Designing a minibinder against a Mycobacteriaceae oxidoreductase

Target oxidoreductase: MTPVQVDLRTEAGVSALYQKATADGRRLDAVAINAGIGRAGRFVDGDLHEDLAIVDLNVRSTVHLARLVLGDMVDRGSGRVLFTSSTVAAMPGSHQSIYNASKSFVQSFAEALHDEIRDTGVTVTALMPGPVDTAFFTRAKMRNTPVGGPLPKDDPADVARQGYEAMMRGDRKVVASSLMSKALGAVNTVLPDGVKARMNRLIARPMGR

Starting binder: SKRNVAFIFPPSEDGAPFLGLDKELYEELLKVKGNPAAVVVEVDEDDTFEEVTEKVRKKVEDYLKQ

Predicted structure:
């Protein structure tokens, strides 16, 4: 299939994507769902339509695609699905409240689905990247934050490789991050939610504010 | 045997890593075509990740040449 452009923020866009991907009776053996946008800043200062677009893309489209893809795979008794979560899924996201919450949703959803369909021959993998060094997304919005600036970031190609290989193995999850990012994630799992929210604010807030 | 693998790309780089695309090619795709793209590639059982990503790259490059 050639690349297909749709608006995944809409129900019609998701339906059109799936119809094109399965056209002429094509069966999908593996699907990597990498829907994810975010923004930095205080929730009350943000644009409501931008925040709702994050929910529509990160959450609603993921649920819709999952129902279409997994419905067919479970009926066939074969398939592999990857959802892109994040290491921030366990972290209340002060100054990234919608984004972090959306990744918590995706993480919890993926893990629940993995268990529900365990005996069907179908697998669900949660890919948990840490901060990724992408100049496109960090230059205008987050370069003046610790996570967009001085903190260590992972190579996108290495994250992608780990995600693909884990999906093809049928692993439940993969933390696709550097040793430093894995250490931060481990510390984060033992801290109270209030502390995690304060830590996220410090790494996501524009420096000098 | 062959498998159909679908990659659904985010509208921006800040979500998840691009499976099989370099950043420059993905940015061109978004500029010319807008909204998130999806691509389906046929992979062989013994394809390496690099071979899979080359298949995705070729489909995107051919699409952009139209």

All the structures and binding outcomes described here come from computer prediction, and none has been measured.

1. The template, meaning the best design so far, is at first the starting binder. Its Phe9 grazes the target's Asn34, and its Lys59 grazes the target's Met1 and Pro3. Which way does binding move with arginine in place of Phe9 and alanine in place of Lys59? Prediction: it stays about flat, and the template stands. Arg9 only brushes the target's Leu8 and Asn34, while Ala59 rests against Met1. Neither original side chain seems to contribute much.

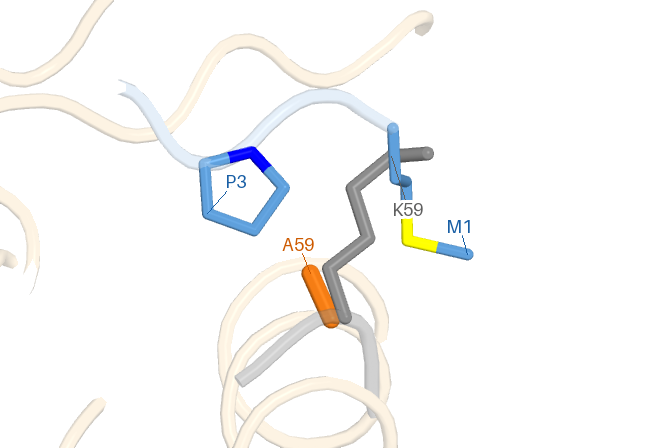
Alanine in place of Lys59 near the target's Met1 and Pro3, with the old side chain gray, the new one orange and target residues blue. In every panel, a dashed line is a polar contact in that particular model; the description keeps to bonds found in a majority of the models.

2. Imagine alanine in place of Glu13, which skims the target's Ala135, and aspartate in place of Glu50, which forms a salt bridge with the target's Arg161. How would affinity compare with the template's? Prediction: it is roughly unchanged. Ala13 skims the target's Thr134 and Ala135, and the shorter Asp50 makes no lasting contact. The salt bridge appears dispensable, as ion pairs exposed to water often are.

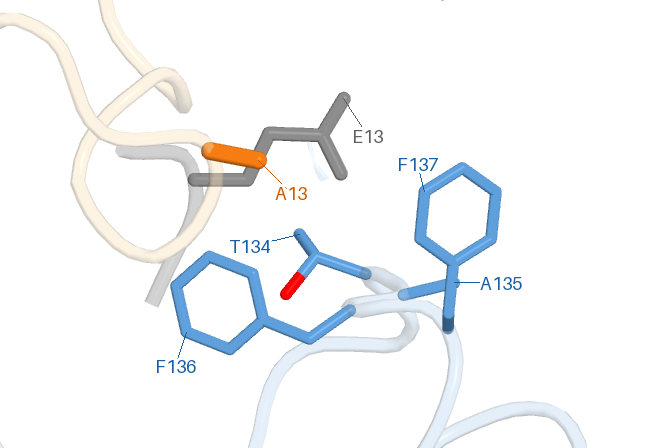
Alanine in place of Glu13, beside target residues Thr134 to Phe137.

3. The binder's Arg3 lies against the target's Asp29 and Met168, close to the like charge of target Arg80, and its Val39 meets the target's Pro3. Is a variant with valine in place of Arg3 and alanine in place of Val39 likely to gain or lose affinity? Prediction: neither, so the template stays. Val3 keeps the Asp29 contact, Ala39 hardly reaches Pro3, and the binder's Glu45 pairs with Arg80. Relief of charge repulsion may offset the lost packing.

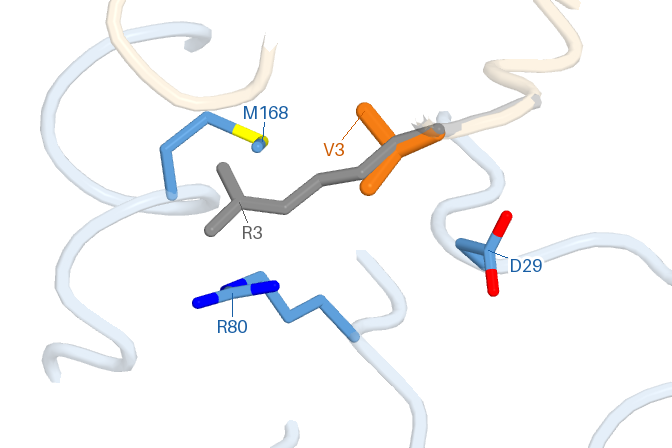
Valine in place of Arg3, with the target's Asp29, Arg80 and Met168.

4. Take methionine in place of Phe9, arginine in place of Lys59 and phenylalanine in place of Tyr63. The first two originals touch the target only lightly, while Tyr63 packs against its Pro3. Do these mutations reduce affinity? Prediction: no, they leave it much as it is. Met9 has no steady partner, Arg59 leans on the target's Met1, and Phe63 still covers Pro3. The ring at binder position 63 probably matters more than its hydroxyl.

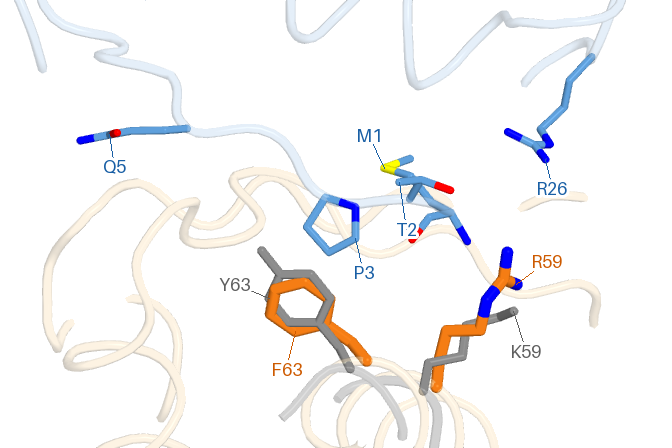
Phenylalanine in place of Tyr63 and arginine in place of Lys59, near the target's Met1, Thr2 and Pro3.

5. The binder's Ser12 and Asp14 both brush the target's Gly36 and Ile37. With tyrosine in place of Ser12 and histidine in place of Asp14, does the variant retain less affinity than the template? Prediction: no, it retains about the same. Tyr12 settles against Ile37, His14 reaches the target's Pro129 and Val132, and the binder's Phe18 finds target Leu82 and Gly163. The added contacts do not explain the flat result, and the template is kept.

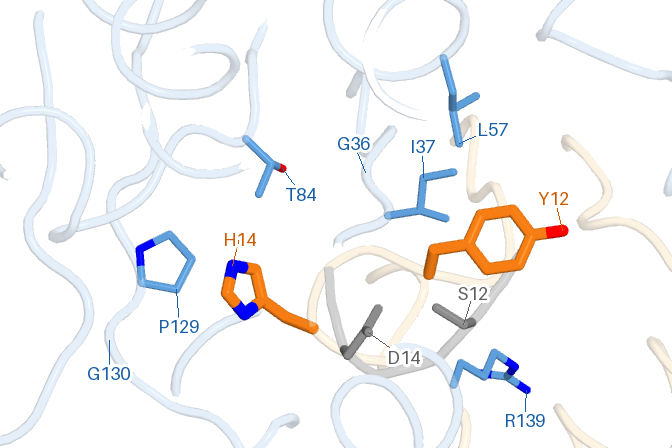
Histidine in place of Asp14 and tyrosine in place of Ser12 near the target's Gly36, Ile37 and Pro129, with the old binder laid onto the new pose.

6. In the template, Phe18 only just reaches the target's Ala160. In which direction does leucine in place of Phe18 move binding? Prediction: nowhere to speak of. Leu18 fits against the target's Asn34, Leu127 and Ala160, yet earns no place in the template. One hydrophobic side chain seems able to stand in for another here.

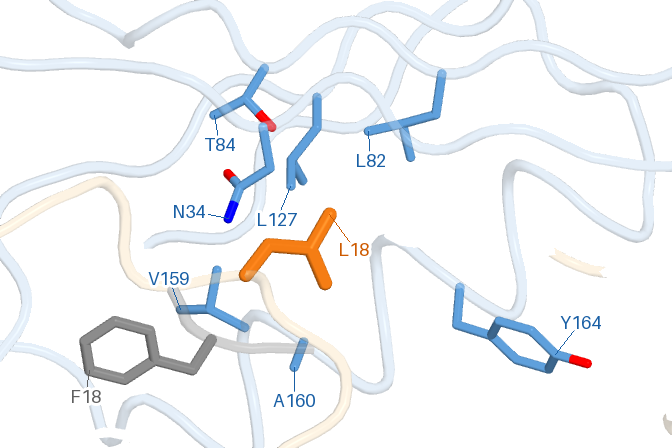
Leucine in place of Phe18, among the target's Asn34, Leu127 and Ala160.

7. Suppose the only mutation is arginine in place of Lys59, the residue that grazes the target's Met1 and Pro3. How would the two binders compare? Prediction: their affinities are comparable. Arg59 lies along Met1, as in variant 4. Trading one long, positive side chain for another probably changes little beside these nonpolar residues.

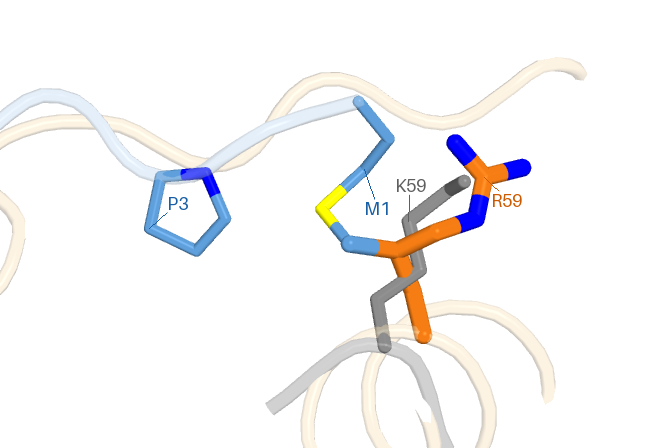
Arginine in place of Lys59, next to the target's Met1 and Pro3.

8. The binder's Lys23 has no lasting contact with the target. Is asparagine in place of Lys23 likely to gain or lose affinity? Prediction: affinity probably holds, and the template is unchanged. Asn23 skims the target's Asp133, Thr134 and Pro156. The salt bridge from binder Glu50 to target Arg161 disappears, again suggesting that it counts for little.

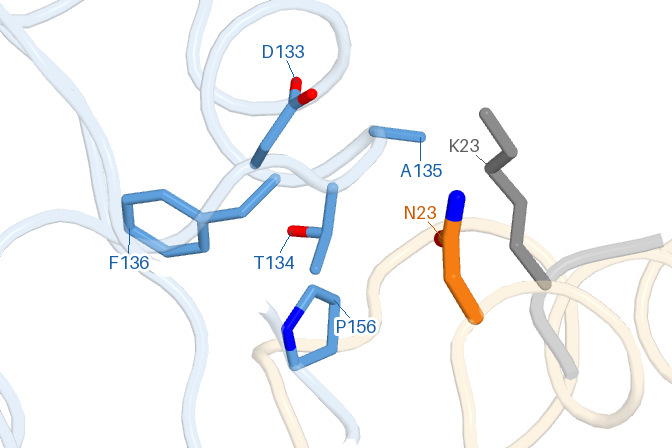
Asparagine in place of Lys23, near the target's Asp133, Thr134 and Pro156.

9. Consider lysine in place of Arg3, leucine in place of Phe9 and isoleucine in place of Val39. On the target, Arg3 touches Asp29 and Met168 near Arg80, Phe9 grazes Asn34, and Val39 meets Pro3. Does this combination reduce affinity? Prediction: no, it raises it, and this variant becomes the template. Lys3 keeps Asp29 without crowding Arg80, Leu9 brushes target Asn34 and Ala35, and Ile39 stays on Pro3. The binder's Ser12 and Asp14 gain hydrogen bonds to the target's Arg139 and the backbone of its Ala135, respectively. Less repulsion and a better fit may both help, but no single mutation can take the credit.

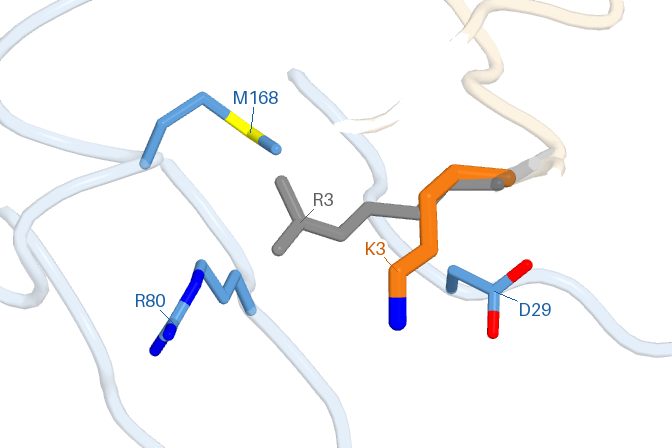
Lysine in place of Arg3, with the target's Asp29, Arg80 and Met168.

10. Now the binder's Lys3 rests on target Asp29, Leu9 brushes target Asn34 and Ala35, and Phe18 packs against target Ala160. Does a variant with glutamine in place of Lys3, phenylalanine in place of Leu9 and glutamine in place of Phe18 retain less affinity? Prediction: yes, it retains less, and is set aside. Gln3 still meets Asp29, but Phe9 and Gln18 only graze Asn34. The hydrogen bonds from binder Ser12 and Asp14 vanish, although binder Glu13 pairs with target Arg139. A polar amide may suit the largely nonpolar patch around Ala160 poorly, though the other mutations could share the blame.

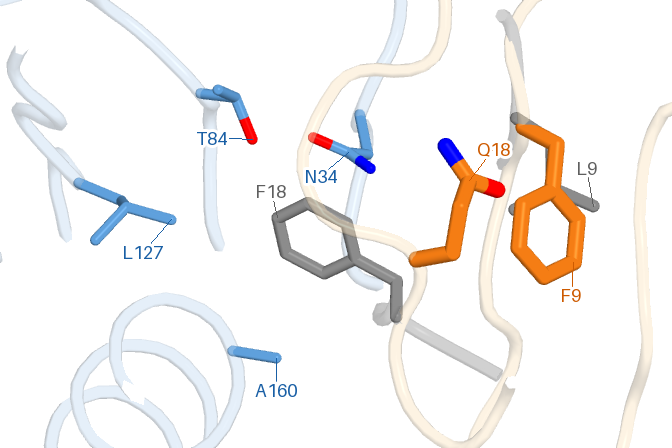
Glutamine in place of Phe18 and phenylalanine in place of Leu9, near the target's Asn34, Thr84, Leu127 and Ala160.

11. The binder's Asn4, on its first strand, touches the target's Arg26 and Leu28 and hydrogen-bonds to the backbone of target Arg27. Its own backbone pairs with target Asp29 and Ala30. Which way does binding go with threonine in place of Asn4? Prediction: it stays level, so Asn4 remains. Thr4 gives up Leu28 and the Arg27 bond but preserves the backbone pairing, which is probably the more important part.

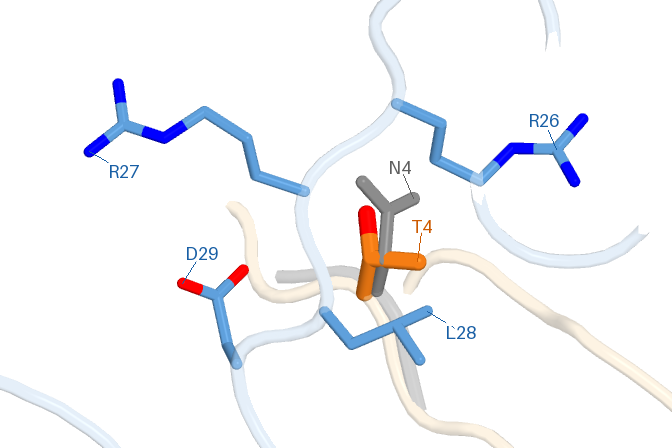
Threonine in place of Asn4, alongside target residues Arg26 to Asp29.

12. Picture glutamate in place of Pro17, which sits against the target's Pro156, and valine in place of Leu30, which has no steady target contact. How would affinity compare? Prediction: it is higher, and both mutations enter the template. Glu17 keeps Pro156 and extends to the target's Thr134, while Val30 stays off the interface. Some contacts are lost, including that of binder Phe18 with target Ala160. Longer reach or removing a proline from the binder's first helix might help, but an indirect effect of Val30 is also possible.

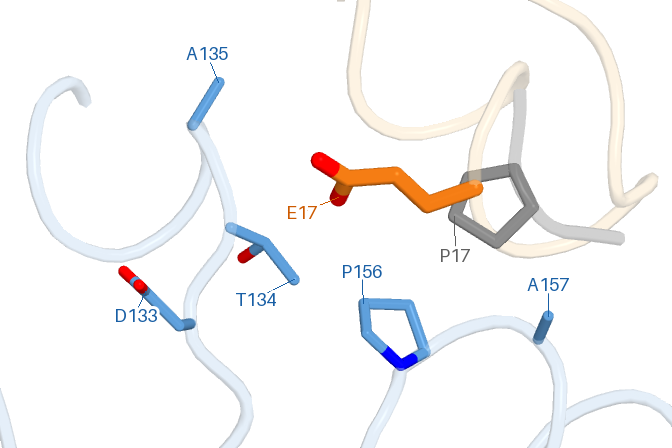
Glutamate in place of Pro17, near the target's Thr134 and Pro156.

13. In this template, Lys59 lies against the target's Met1. Is isoleucine in place of Lys59 likely to gain or lose affinity? Prediction: it is likely to gain, and Ile59 is carried forward. Ile59 packs against the target's Pro3, while binder Ile8 adds a backbone hydrogen bond to target Asn34 and binder Phe18 reaches target Thr84. A branched, nonpolar side chain plausibly fits the proline ring better than lysine does. Alanine and arginine, tried on an earlier template, both settled on Met1 instead.

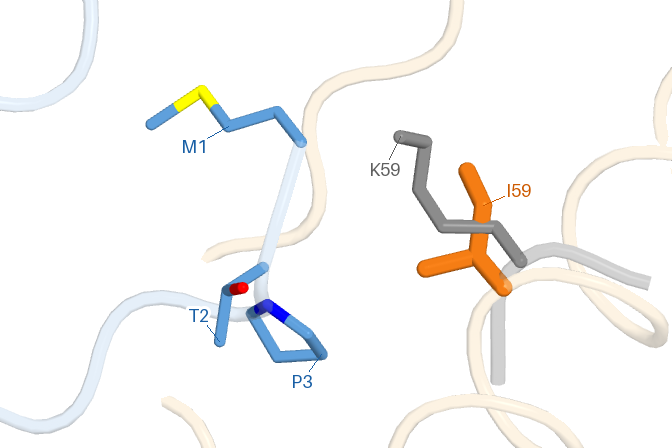
Isoleucine in place of Lys59, beside the target's Met1, Thr2 and Pro3.

14. The binder's Ala37, on its second strand, pairs backbones with the target's Val4 and sits against target Val6 and Leu8, while Asn4 keeps the contacts described in variant 11. Does combining lysine in place of Asn4 with leucine in place of Ala37 reduce affinity? Prediction: yes, sharply, and the template stays. Both new residues preserve their backbone pairing and packing partners. Lys4 loses the bond to target Arg27, but so did Thr4 at no evident cost. Binder Ile8 loses its added bond to target Asn34 and its contact with target Leu65. Leu37 may be too bulky, or Lys4 may be repelled by the target's nearby arginines.

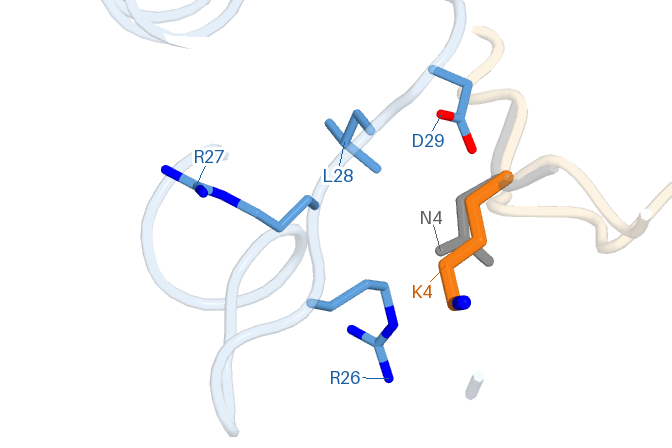
Lysine in place of Asn4, alongside the target's Arg26, Arg27, Leu28 and Asp29.

15. The binder's Lys3 still rests on the target's Asp29. With alanine in place of Lys3, does the variant keep less affinity than the template? Prediction: no, it keeps about as much, and Lys3 stays. Ala3 also touches Asp29, and binder Glu45 pairs with target Arg80, as in variant 3. A positive charge appears unnecessary at this position.

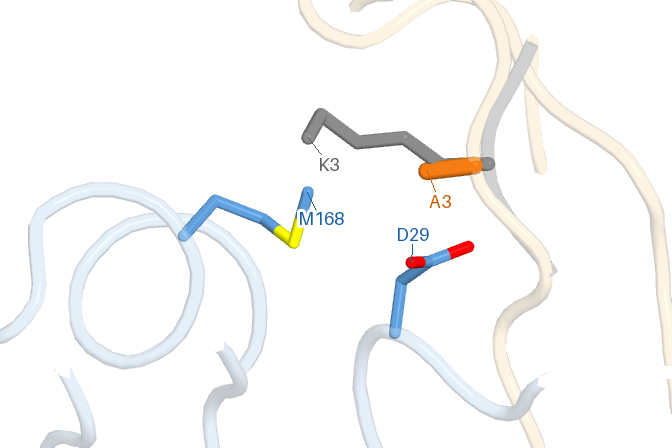
Alanine in place of Lys3, with the target's Asp29 and Met168.

16. Take serine in place of Ala6, methionine in place of Phe18 and arginine in place of Ala37. On the target, Ala6 touches Leu28 and Val31 and pairs backbones with Ala30 and Ala32, Phe18 meets Asn34 and Thr84, and Ala37 lies by Val4, Val6 and Leu8. Where does binding move? Prediction: far downward, so the variant is dropped. Ser6 and Arg37 keep the old contacts, Arg37 adds a hydrogen bond to the backbone of target Val6, and Met18 shifts to target Ala160. The contacts alone do not explain so large a fall. Ser6 brings a hydroxyl into nonpolar surroundings, and enlarging Ala37 again accompanies a steep loss, though neither is tested alone.

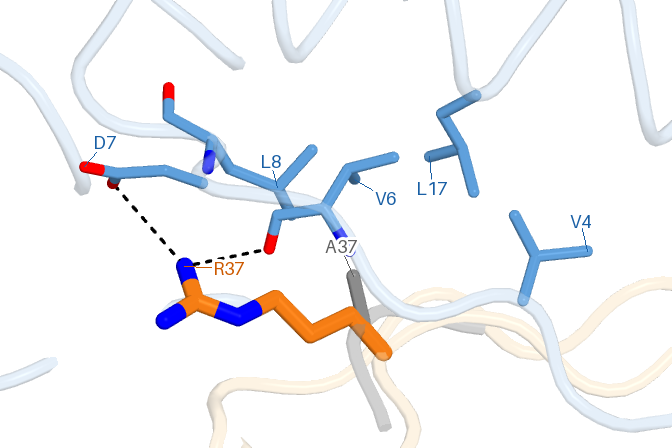
Arginine in place of Ala37, near the target's Val4, Val6 and Leu8.

The best design overall is variant 13, which is predicted to bind far better than the starting binder and has a confidently modelled interface. It carries Lys3, Leu9, Glu17, Val30, Ile39 and Ile59.

Final binder: SKKNVAFILPPSEDGAEFLGLDKELYEELVKVKGNPAAIVVEVDEDDTFEEVTEKVRKIVEDYLKQ

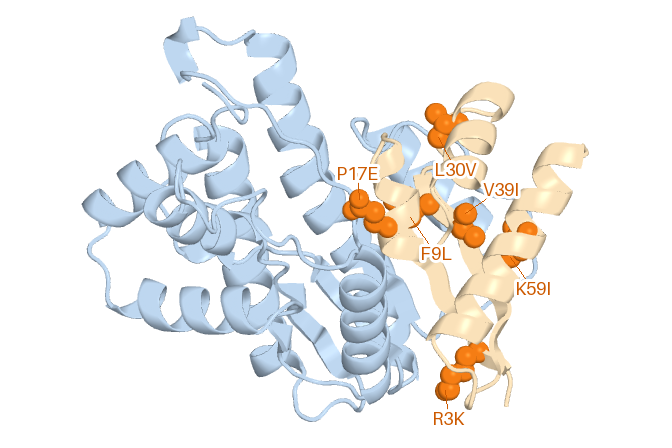
The whole final complex, with the target pale blue, the binder pale orange and the side chains that differ from the start as orange spheres.

The predictions favor a binder built on strand pairing: binder Asn4, Ala6 and Ile8 bond to the target's backbone between Asp29 and Asn34, and binder Ala37 and Ala38 bond to target Val4. Nonpolar packing surrounds this frame. Binder Ile8 sits among target Leu17, Val31, Ile33 and Leu65, and binder Phe7, Phe49 and Val52 cover target Tyr164, although these side chains are never varied. The target's Pro3 suits hydrophobic partners at binder positions 39, 59 and 63, with Ile59 the only mutation predicted to help on its own.

The predictions also favor phenylalanine or leucine at binder position 18 and glutamate at 17, the latter adopted together with Val30. Position 3 tolerates small uncharged residues, and the salt bridge from position 50 seems optional. On the evidence of combined mutations, it is safest to avoid bulk at binder position 37, polar side chains at 6 and 18, and lysine at 4. Extra contacts alone do not reliably improve predicted binding.